Designing an antibody Fv against a HalX domain

A helical lysine stands out at this site on the HalX domain-containing protein from Halobacteria: the starting antibody meets it with a salt bridge, a hydrogen bond and two packed side chains.

Target sequence: MLFDEVTDLIDDHSRDELESQLTELRDEQEELAAGYDVESLDEFREQLAEENFSAAELRERRNVIATWEAINTELGLVKHALQLYDDVVELSSPRTDSHSTLA

Starting Fv: VH: QVQLQQPGTELVKPGASVKLSCKASGYTFTDYYMHWVKQRPGQGLEWIGHINVANGEINYNEKFKRMATLTVDKSSSTAYMQLSSLTSEDSAVYYCARVSKDIVGALDYWGQGTSVTVSS VL: EIQMTQTTSSLSASLGDRVTISCRASQDINDDLNWYQQKPDGTVKLLIYYGNILASGVPSRFSGSGSGTDYSLTISNLEQEDIATYFCQQYRRTQWTFGGGTKLEIK

This is the structural model for those sequences.
Amino acid sequence: MLFDEVTDLIDDHSRDELESQLTELRDEQEELAAGYDVESLDEFREQLAEENFSAAELRERRNVIATWEAINTELGLVKHALQLYDDVVELSSPRTDSHSTLA
Amino acid sequence: QVQLQQPGTELVKPGASVKLSCKASGYTFTDYYMHWVKQRPGQGLEWIGHINVANGEINYNEKFKRMATLTVDKSSSTAYMQLSSLTSEDSAVYYCARVSKDIVGALDYWGQGTSVTVSS
Amino acid sequence: EIQMTQTTSSLSASLGDRVTISCRASQDINDDLNWYQQKPDGTVKLLIYYGNILASGVPSRFSGSGSGTDYSLTISNLEQEDIATYFCQQYRRTQWTFGGGTKLEIK
């Protein structure tokens, strides 16, 4: 479930760690786009449909699509985690009960 | 507390140069890029360029490449922008701004801006 | 270079209103878009990054939406302190560009 994956990310990471992950995934996405001289996965798919590629080239490009889709999915999860981060942390914020610092 | 301190005003004659300062405090100066942004009165914002404080590498907006020079002084935690051959069209507020360490592209702290007036 | 367009340069609204400010990119920027608030005294702060993520310490009445080329900033429950000019900015390509700004005034 997408919500469970998002809350797991918030439980397992700080806001700063998630922001760094977002940047890394965005950079990977940009590296793919630059490497194939396209702006997006959609454009990459359009090139594949319009050009004559060898069987080996087609296999390589299918692998790139799979990798790019995985990056996009993880970006979405990390983005949702950041959007919900403060709300989830606030709901689990410490209650000021007997759990205070040294007595 | 992160702060970027800029002088409030600079008066310059046409054809002269000015060196604008941006003093950083409250963070590790060399861990971040410093950016500069121009705003003419009543107009939008223009990105001038940035400098990697750690290694001195610079990228300029092509529009400003012939008139702007970015430098840093690590010992005083101060970034500088020199503007040369000024005309009245260069009268503007010039901001320095830090890019976020964790999010590329986000200018998370800005100086107050220096108002540069070019008049004879 | 990627051009950023905010077609509404000035906007008047009443306290408590919901206001939406639009920003359009000349090409797909894949959520590489930030929103900034410039107060009348010239101070600027980051509000929203990566299209719709709220910067730390920004009130939840601010929100971002959109994708591709079309993005929006929404301010719910407008307050007096929200009098400002709002700028979008793309960082998809190295030549960073800003929208022309939308000045928000309270009636």
């Amino acid at each position: 479930m997408l919500f469970d994956e998002v809350t797991d990310l918030i439980d397992d990471h700080s806001r700063d760690e998630l922001e760094s992950q977002l940047t890394e995934l965005r950079d990977e996405q940009e590296e793919l786009a630059a490497g194939y001289d396209v702006e997006s996965l959609d454009e990459f798919r359009e090139q594949l449909a319009e050009e004559n590629f060898s069987a080996a080239e087609l296999r390589e490009r299918r692998n790139v699509i799979a990798t790019w889709e995985a990056i996009n999915t993880e970006l979405g999860l990390v983005k949702h985690a950041l959007q919900l981060y403060d709300d989830v942390v606030e709901l689990s914020s410490p209650r000021t009960d007997s759990h205070s610092t040294l007595a | 507390q992160v702060q970027l301190q800029q002088p409030g005003t600079e008066l310059v004659k046409p054809g002269a140069s000015v060196k604008l300062s941006c003093k950083a405090s409250g963070y590790t100066f060399t861990d971040y890029y410093m950016h500069w942004v121009k705003q003419r009165p009543g107009q939008g914002l223009e990105w001038i360029g940035h400098i990697n404080v750690a290694n001195g590498e610079i990228n300029y907006n092509e529009k400003f490449k012939r008139m702007a020079t970015l430098t840093v002084d690590k010992s005083s935690s101060t970034a500088y922008m020199q503007l040369s051959s000024l005309t009245s069209e260069d009268s503007a507020v010039y901001y320095c701004a830090r890019v976020s360490k964790d999010i590329v592209g986000a200018l998370d702290y800005w100086g107050q801006g220096t108002s540069v007036t070019v008049s004879s | 270079e990627i051009q950023m367009t905010q077609t509404t340069s000035s906007l008047s609204a009443s306290l408590g209103d919901r206001v939406t400010i639009s920003c359009r990119a000349s090409q797909d920027i894949n959520d590489d878009l930030n929103w900034y608030q410039q107060k009348p005294d010239g101070t600027v702060k980051l509000l929203i990054y990566y299209g719709n993520i709220l910067a730390s310490g920004v009130p939840s009445r601010f929100s971002g939406s959109g994708s591709g080329t079309d993005y929006s900033l929404t301010i719910s429950n407008l307050e007096q302190e929200d009098i400002a000019t709002y700028f979008c900015q793309q960082y998809r390509r190295t030549q960073w560009t800003f929208g022309g700004g939308t000045k928000l005034e309270i009636k």

HC and LC mark the antibody's heavy and light chains, and residues without a chain label are the target's. Numbering is sequential along each chain. Each candidate is compared with the reference, the best design so far. Every structure here, like every gain or loss in binding, is a computational estimate rather than a measurement.

1. The first candidate combines HC D102T with LC Y49V+Y50D+R93Q. HC D102 hydrogen-bonds to S20 and T23, near the like charges of D16 and E19. LC Y49 bonds to E19, LC Y50 lies against L22, R26 and K79, and LC R93 has no lasting partner. Predicted binding is reduced, and no reliable pose emerges. Losing two aromatic rings probably outweighs any relief of charge repulsion.

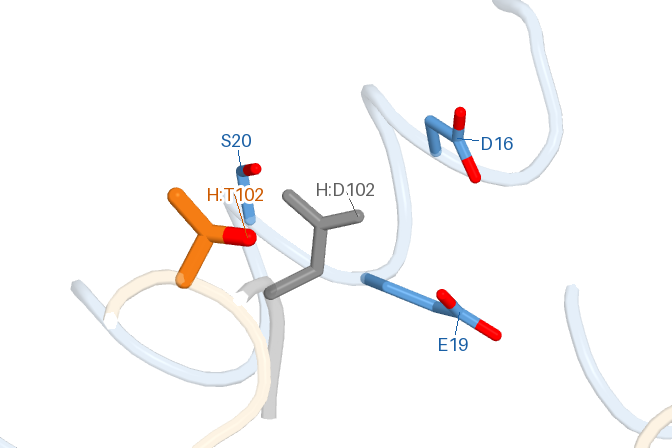
HC D102T overlaid on the reference pose near D16, E19 and S20, with the old side chain gray, the new one orange and target residues blue. These views use one predicted model apiece and draw its polar contacts as dashes; the description keeps to bonds found in a majority of the models.

2. LC N30Q+Y49I+N52Q+I53K alters hydrogen-bond partners of Q29 (LC N30), E19 (LC Y49), and K79 and Q83 (LC N52), along with LC I53, which rests on K79 and L82. The set is predicted to destabilize the complex. Its placement is uncertain, but a lysine beside K79 and a lost bond to E19 are plausible costs.

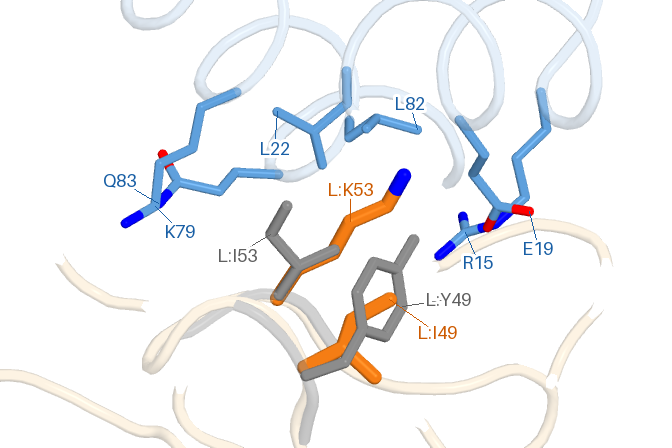
LC Y49I+I53K overlaid on the reference pose, with E19, K79 and L82.

3. In HC K101N+I103L with LC N30G, the old lysine has no regular contact, the isoleucine leans on E19 and the asparagine bonds to Q29. Predicted binding is improved, making this the reference. HC L103 still meets E19, and although the Q29 bond goes, LC R93 gains a salt bridge to E30. HC D102 also no longer sits close to D16 and E19, so better electrostatics may explain the gain.

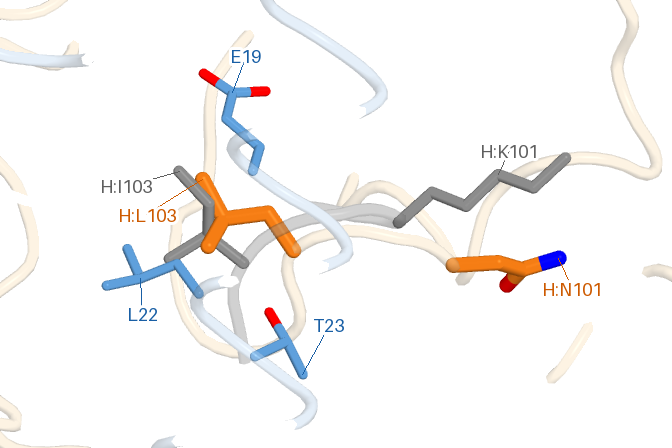
HC K101N+I103L beside E19, L22 and T23.

4. Next come HC D102L+L103H and LC R92Y. HC D102 contacts S20 and T23, HC L103 sits against E19, and LC R92 grazes R26, E30 and E39. Predicted binding is reduced, with no dependable pose. The CDR-H3 edits may disturb its fit along the helix.

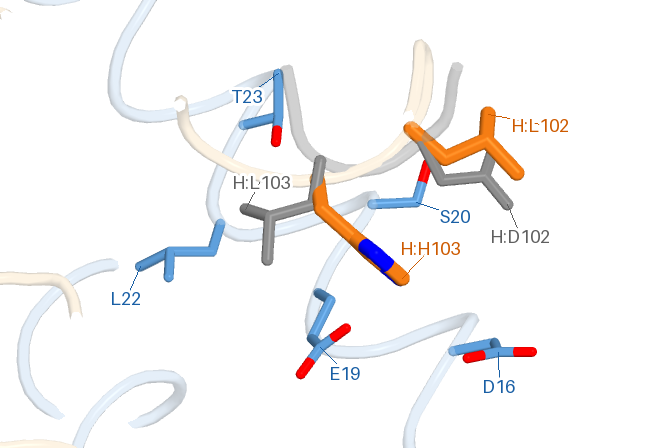
HC D102L+L103H with E19, S20 and T23.

5. This candidate carries HC S100Y and LC G30D+D32L+L54P. The first two positions make no consistent contact, LC D32 forms a salt bridge with R26, and LC L54 has a backbone hydrogen bond with R15. Together the edits are predicted to stabilize the complex, and all are kept. LC P54 retains the R15 bond and adds packing against Q83, LC L32 lies along R26, and LC D30 brushes it. LC Y50 gains a backbone bond with K79 and LC S56 reaches R15. A better-seated CDR-L2 seems to offset the lost salt bridge and the lost contacts of HC D102 with T23, HC L103 with E19 and LC N52's bond to Q83.

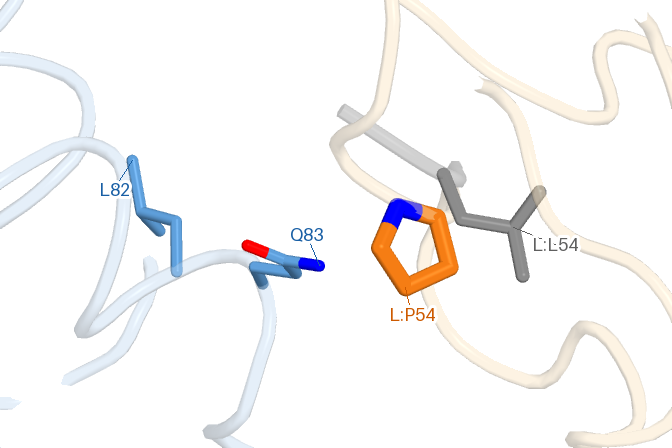
LC L54P beside L82 and Q83.

6. HC V53P+N101K is paired with LC N52D+A55Q. HC V53 has no stable contact, HC N101 rests on T23, LC N52 skims K79 and Q83, and LC A55 skims R15 and D86. Predicted binding is reduced, even though LC D52 forms a salt bridge with K79. HC K101 gives up the T23 contact, which may be part of the cost.

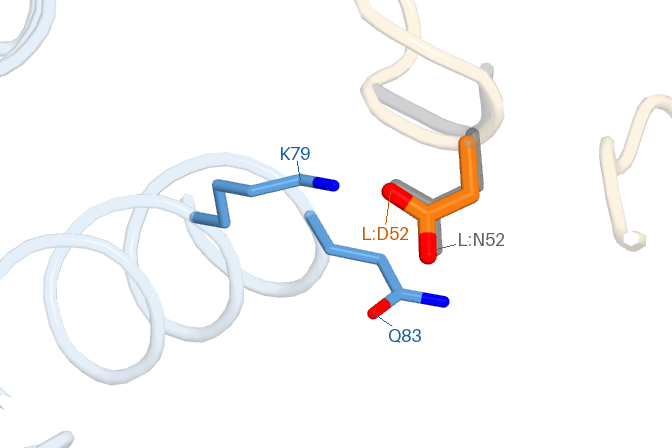
LC N52D with K79 and Q83.

7. LC D31R+Y49F+Y50V+R93G replaces the salt-bridge partners of K79 (LC D31) and E39 (now LC R93), the tyrosine on E19, and the tyrosine across L22, R26 and K79. Predicted binding is sharply reduced, and the pose is unresolved. Arginine would probably repel K79, while phenylalanine lacks the hydroxyl to offer E19.

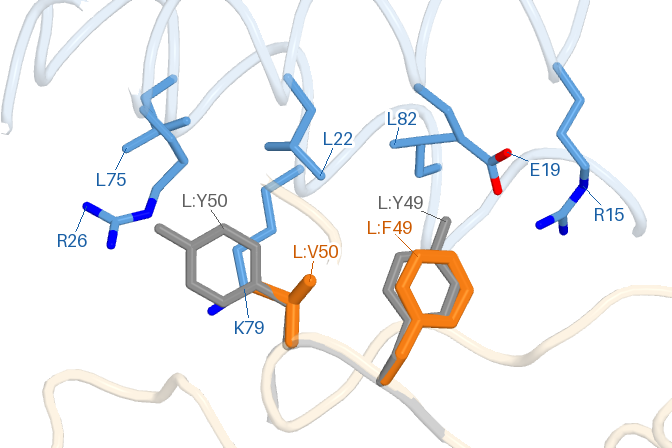
LC Y49F+Y50V overlaid on the reference pose, with E19, L22, R26 and K79.

8. LC Y49S+Y50F+R93Y changes the same two tyrosines and the arginine paired with E39. This is predicted to destabilize the complex greatly. LC F50 preserves the tyrosine's contacts and adds L75, but LC S49 loses E19, LC Y93 only grazes E39, and LC R92 loses a salt bridge to E30. The missing polar contacts look more responsible than the phenylalanine.

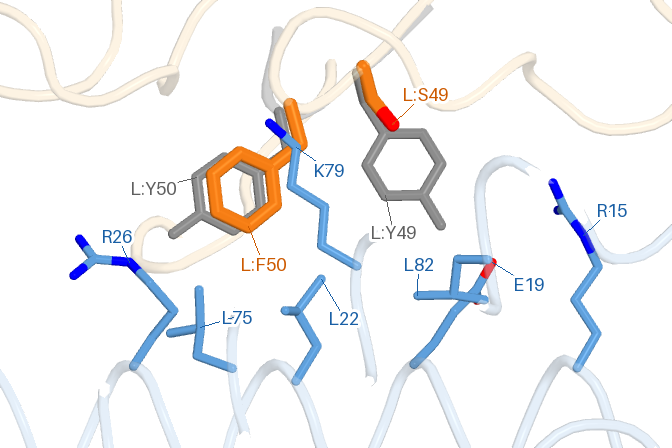
LC Y49S+Y50F with E19, L22, R26, L75 and K79.

9. With HC N101Q and LC Y49W+I53M, longer or bulkier side chains replace those touching T23, E19 and the K79/L82 patch, respectively. Predicted binding is much reduced. There is no trustworthy pose to inspect, though these positions may have little room to spare.

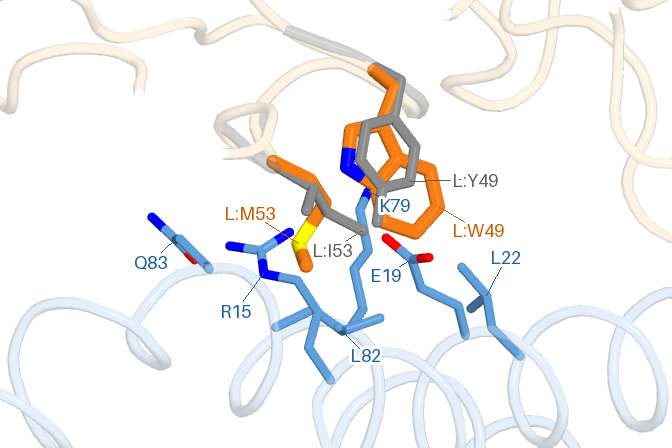
LC Y49W+I53M overlaid on the reference pose, with E19, K79 and L82.

10. LC Y49G+I53L+P54Q edits the tyrosine on E19, the isoleucine on K79 and L82, and the proline contacting R15 and Q83. The result is a large reduction in predicted binding, without a settled pose. Removing both the aromatic ring and proline's rigidity could loosen the whole CDR-L2 region.

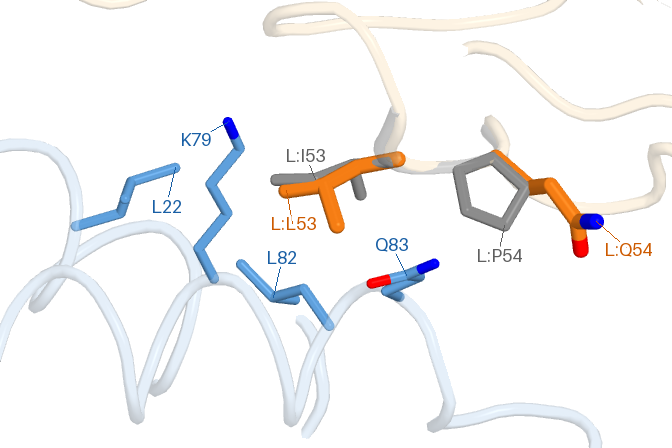
LC I53L+P54Q overlaid on the reference pose, with K79, L82 and Q83.

11. LC D30L+D31N neutralizes two aspartates, the first lightly touching R26 and the second paired with K79. Predicted binding is greatly reduced, and the Fv finds no convincing placement. Negative charge in CDR-L1 probably matters opposite these basic residues, since asparagine keeps aspartate's shape but cannot form a salt bridge.

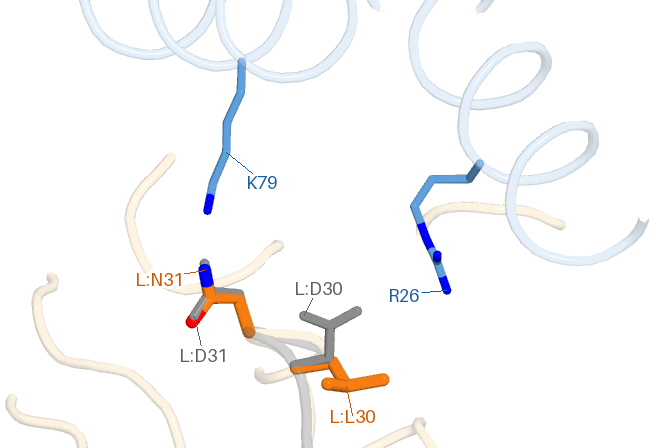
LC D30L+D31N overlaid on the reference pose, with R26 and K79.

12. In LC L32I+Y50G+S56A, the outgoing leucine touches R26, the tyrosine spans L22, R26 and K79, and the serine meets R15. The candidate is predicted to destabilize the complex severely. Its contacts cannot be assigned, but the gap left by the ring is the likeliest cause.

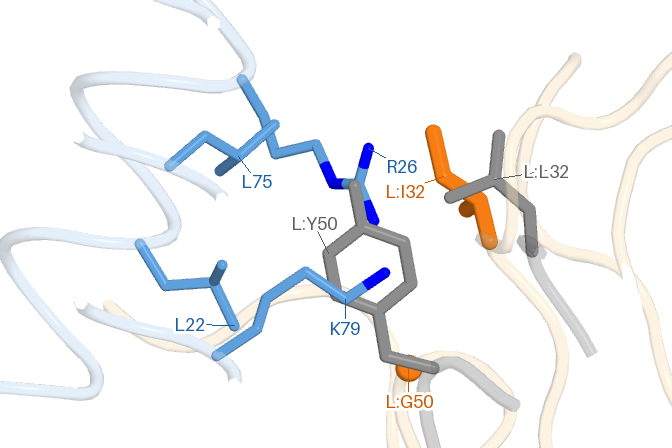
LC L32I+Y50G with L22, R26, L75 and K79.

13. HC G105S+A106G changes two CDR-H3 residues without persistent contacts, and LC A55Q changes one that skims R15 and D86. Predicted binding is improved, and the reference takes all three. Of the new residues, only LC Q55 even brushes the target, at R15. However, HC L103 now packs against R26 and E30, and HC V104 against L22, while LC L32, S56 and R92 lose contacts. Moving the glycine may let CDR-H3 settle differently. LC A55Q also appears in candidate 6, so it does not ensure a gain.

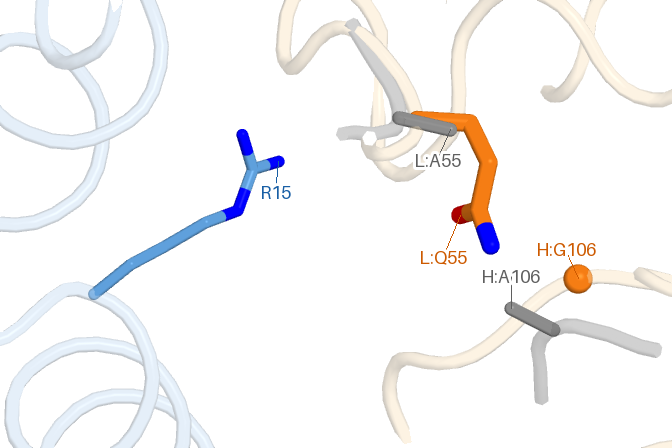
LC A55Q and HC A106G, with R15.

14. HC Y33D+E57D places aspartates in CDR-H1 and CDR-H2, where neither old residue steadily engages the target. The pair is predicted to stabilize the complex and is carried forward. Neither aspartate engages it either, but HC N101 gains a hydrogen bond to T23, and HC L103 trades E30 for D27 and adds a backbone bond with R26. The effect appears indirect, and the contacts do not reveal how it arises.

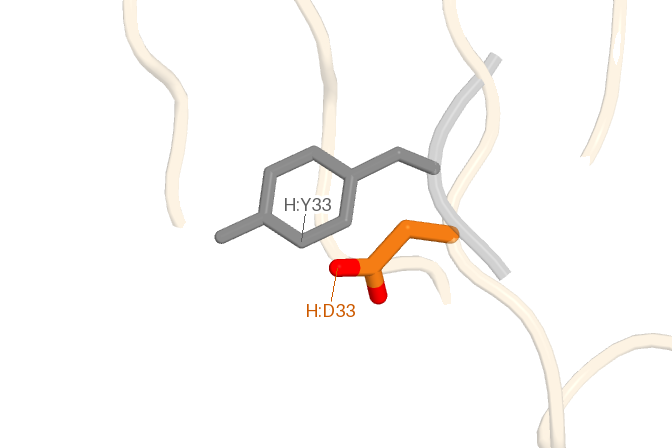
HC Y33D, with no target residue near enough to draw.

15. HC I58T+N101E comes with LC D31E. HC I58 has no regular partner, HC N101 bonds to T23, and LC D31 pairs with K79. Predicted binding is strongly reduced. LC E31 keeps the salt bridge, but the pose shifts, HC E101 loses T23 and HC L103 leaves D27. Either glutamate could be displacing the Fv through its extra length.

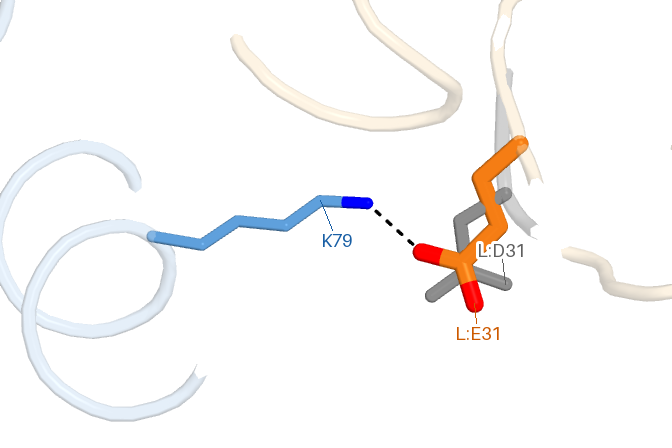
LC D31E with K79.

Candidate 14 is the best design overall, with a confidently modelled interface and predicted binding greatly improved over the start. It carries HC Y33D+E57D+S100Y+K101N+I103L+G105S+A106G and LC N30D+D32L+L54P+A55Q.

Final Fv: VH: QVQLQQPGTELVKPGASVKLSCKASGYTFTDYDMHWVKQRPGQGLEWIGHINVANGDINYNEKFKRMATLTVDKSSSTAYMQLSSLTSEDSAVYYCARVYNDLVSGLDYWGQGTSVTVSS VL: EIQMTQTTSSLSASLGDRVTISCRASQDIDDLLNWYQQKPDGTVKLLIYYGNIPQSGVPSRFSGSGSGTDYSLTISNLEQEDIATYFCQQYRRTQWTFGGGTKLEIK

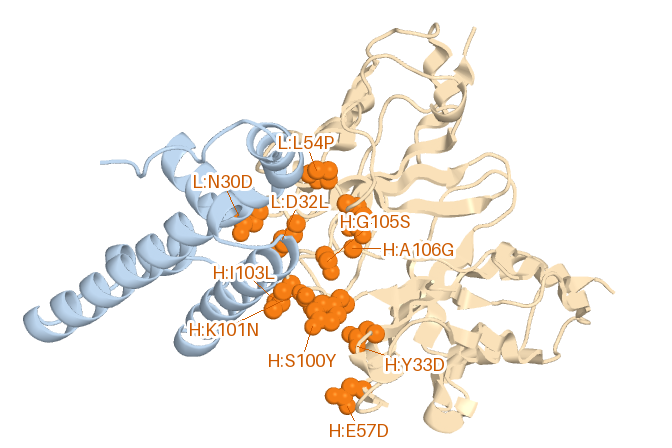
The final complex, with the target pale blue, the Fv pale orange and side chains that differ from the start as orange spheres.

Because edits always come in groups, preferences at single positions remain inferences. Around K79, the predictions favor a short acid at LC 31, an aromatic ring at LC 50 that also covers L22, R26 and L75, and isoleucine at LC 53 against L82. They favor tyrosine at LC 49 for E19, proline at LC 54 by R15 and Q83, and arginines at LC 92 and 93 toward E39, while LC 32 can meet R26 with a nonpolar leucine. In CDR-H3, they favor a small neutral amide at HC 101 for T23 and aliphatic side chains at HC 103 and 104 along L22, T23, R26 and D27. They disfavor combinations that replace LC Y49, remove the ring at LC 50, neutralize or reverse the charge facing K79, or put a long side chain at HC 101.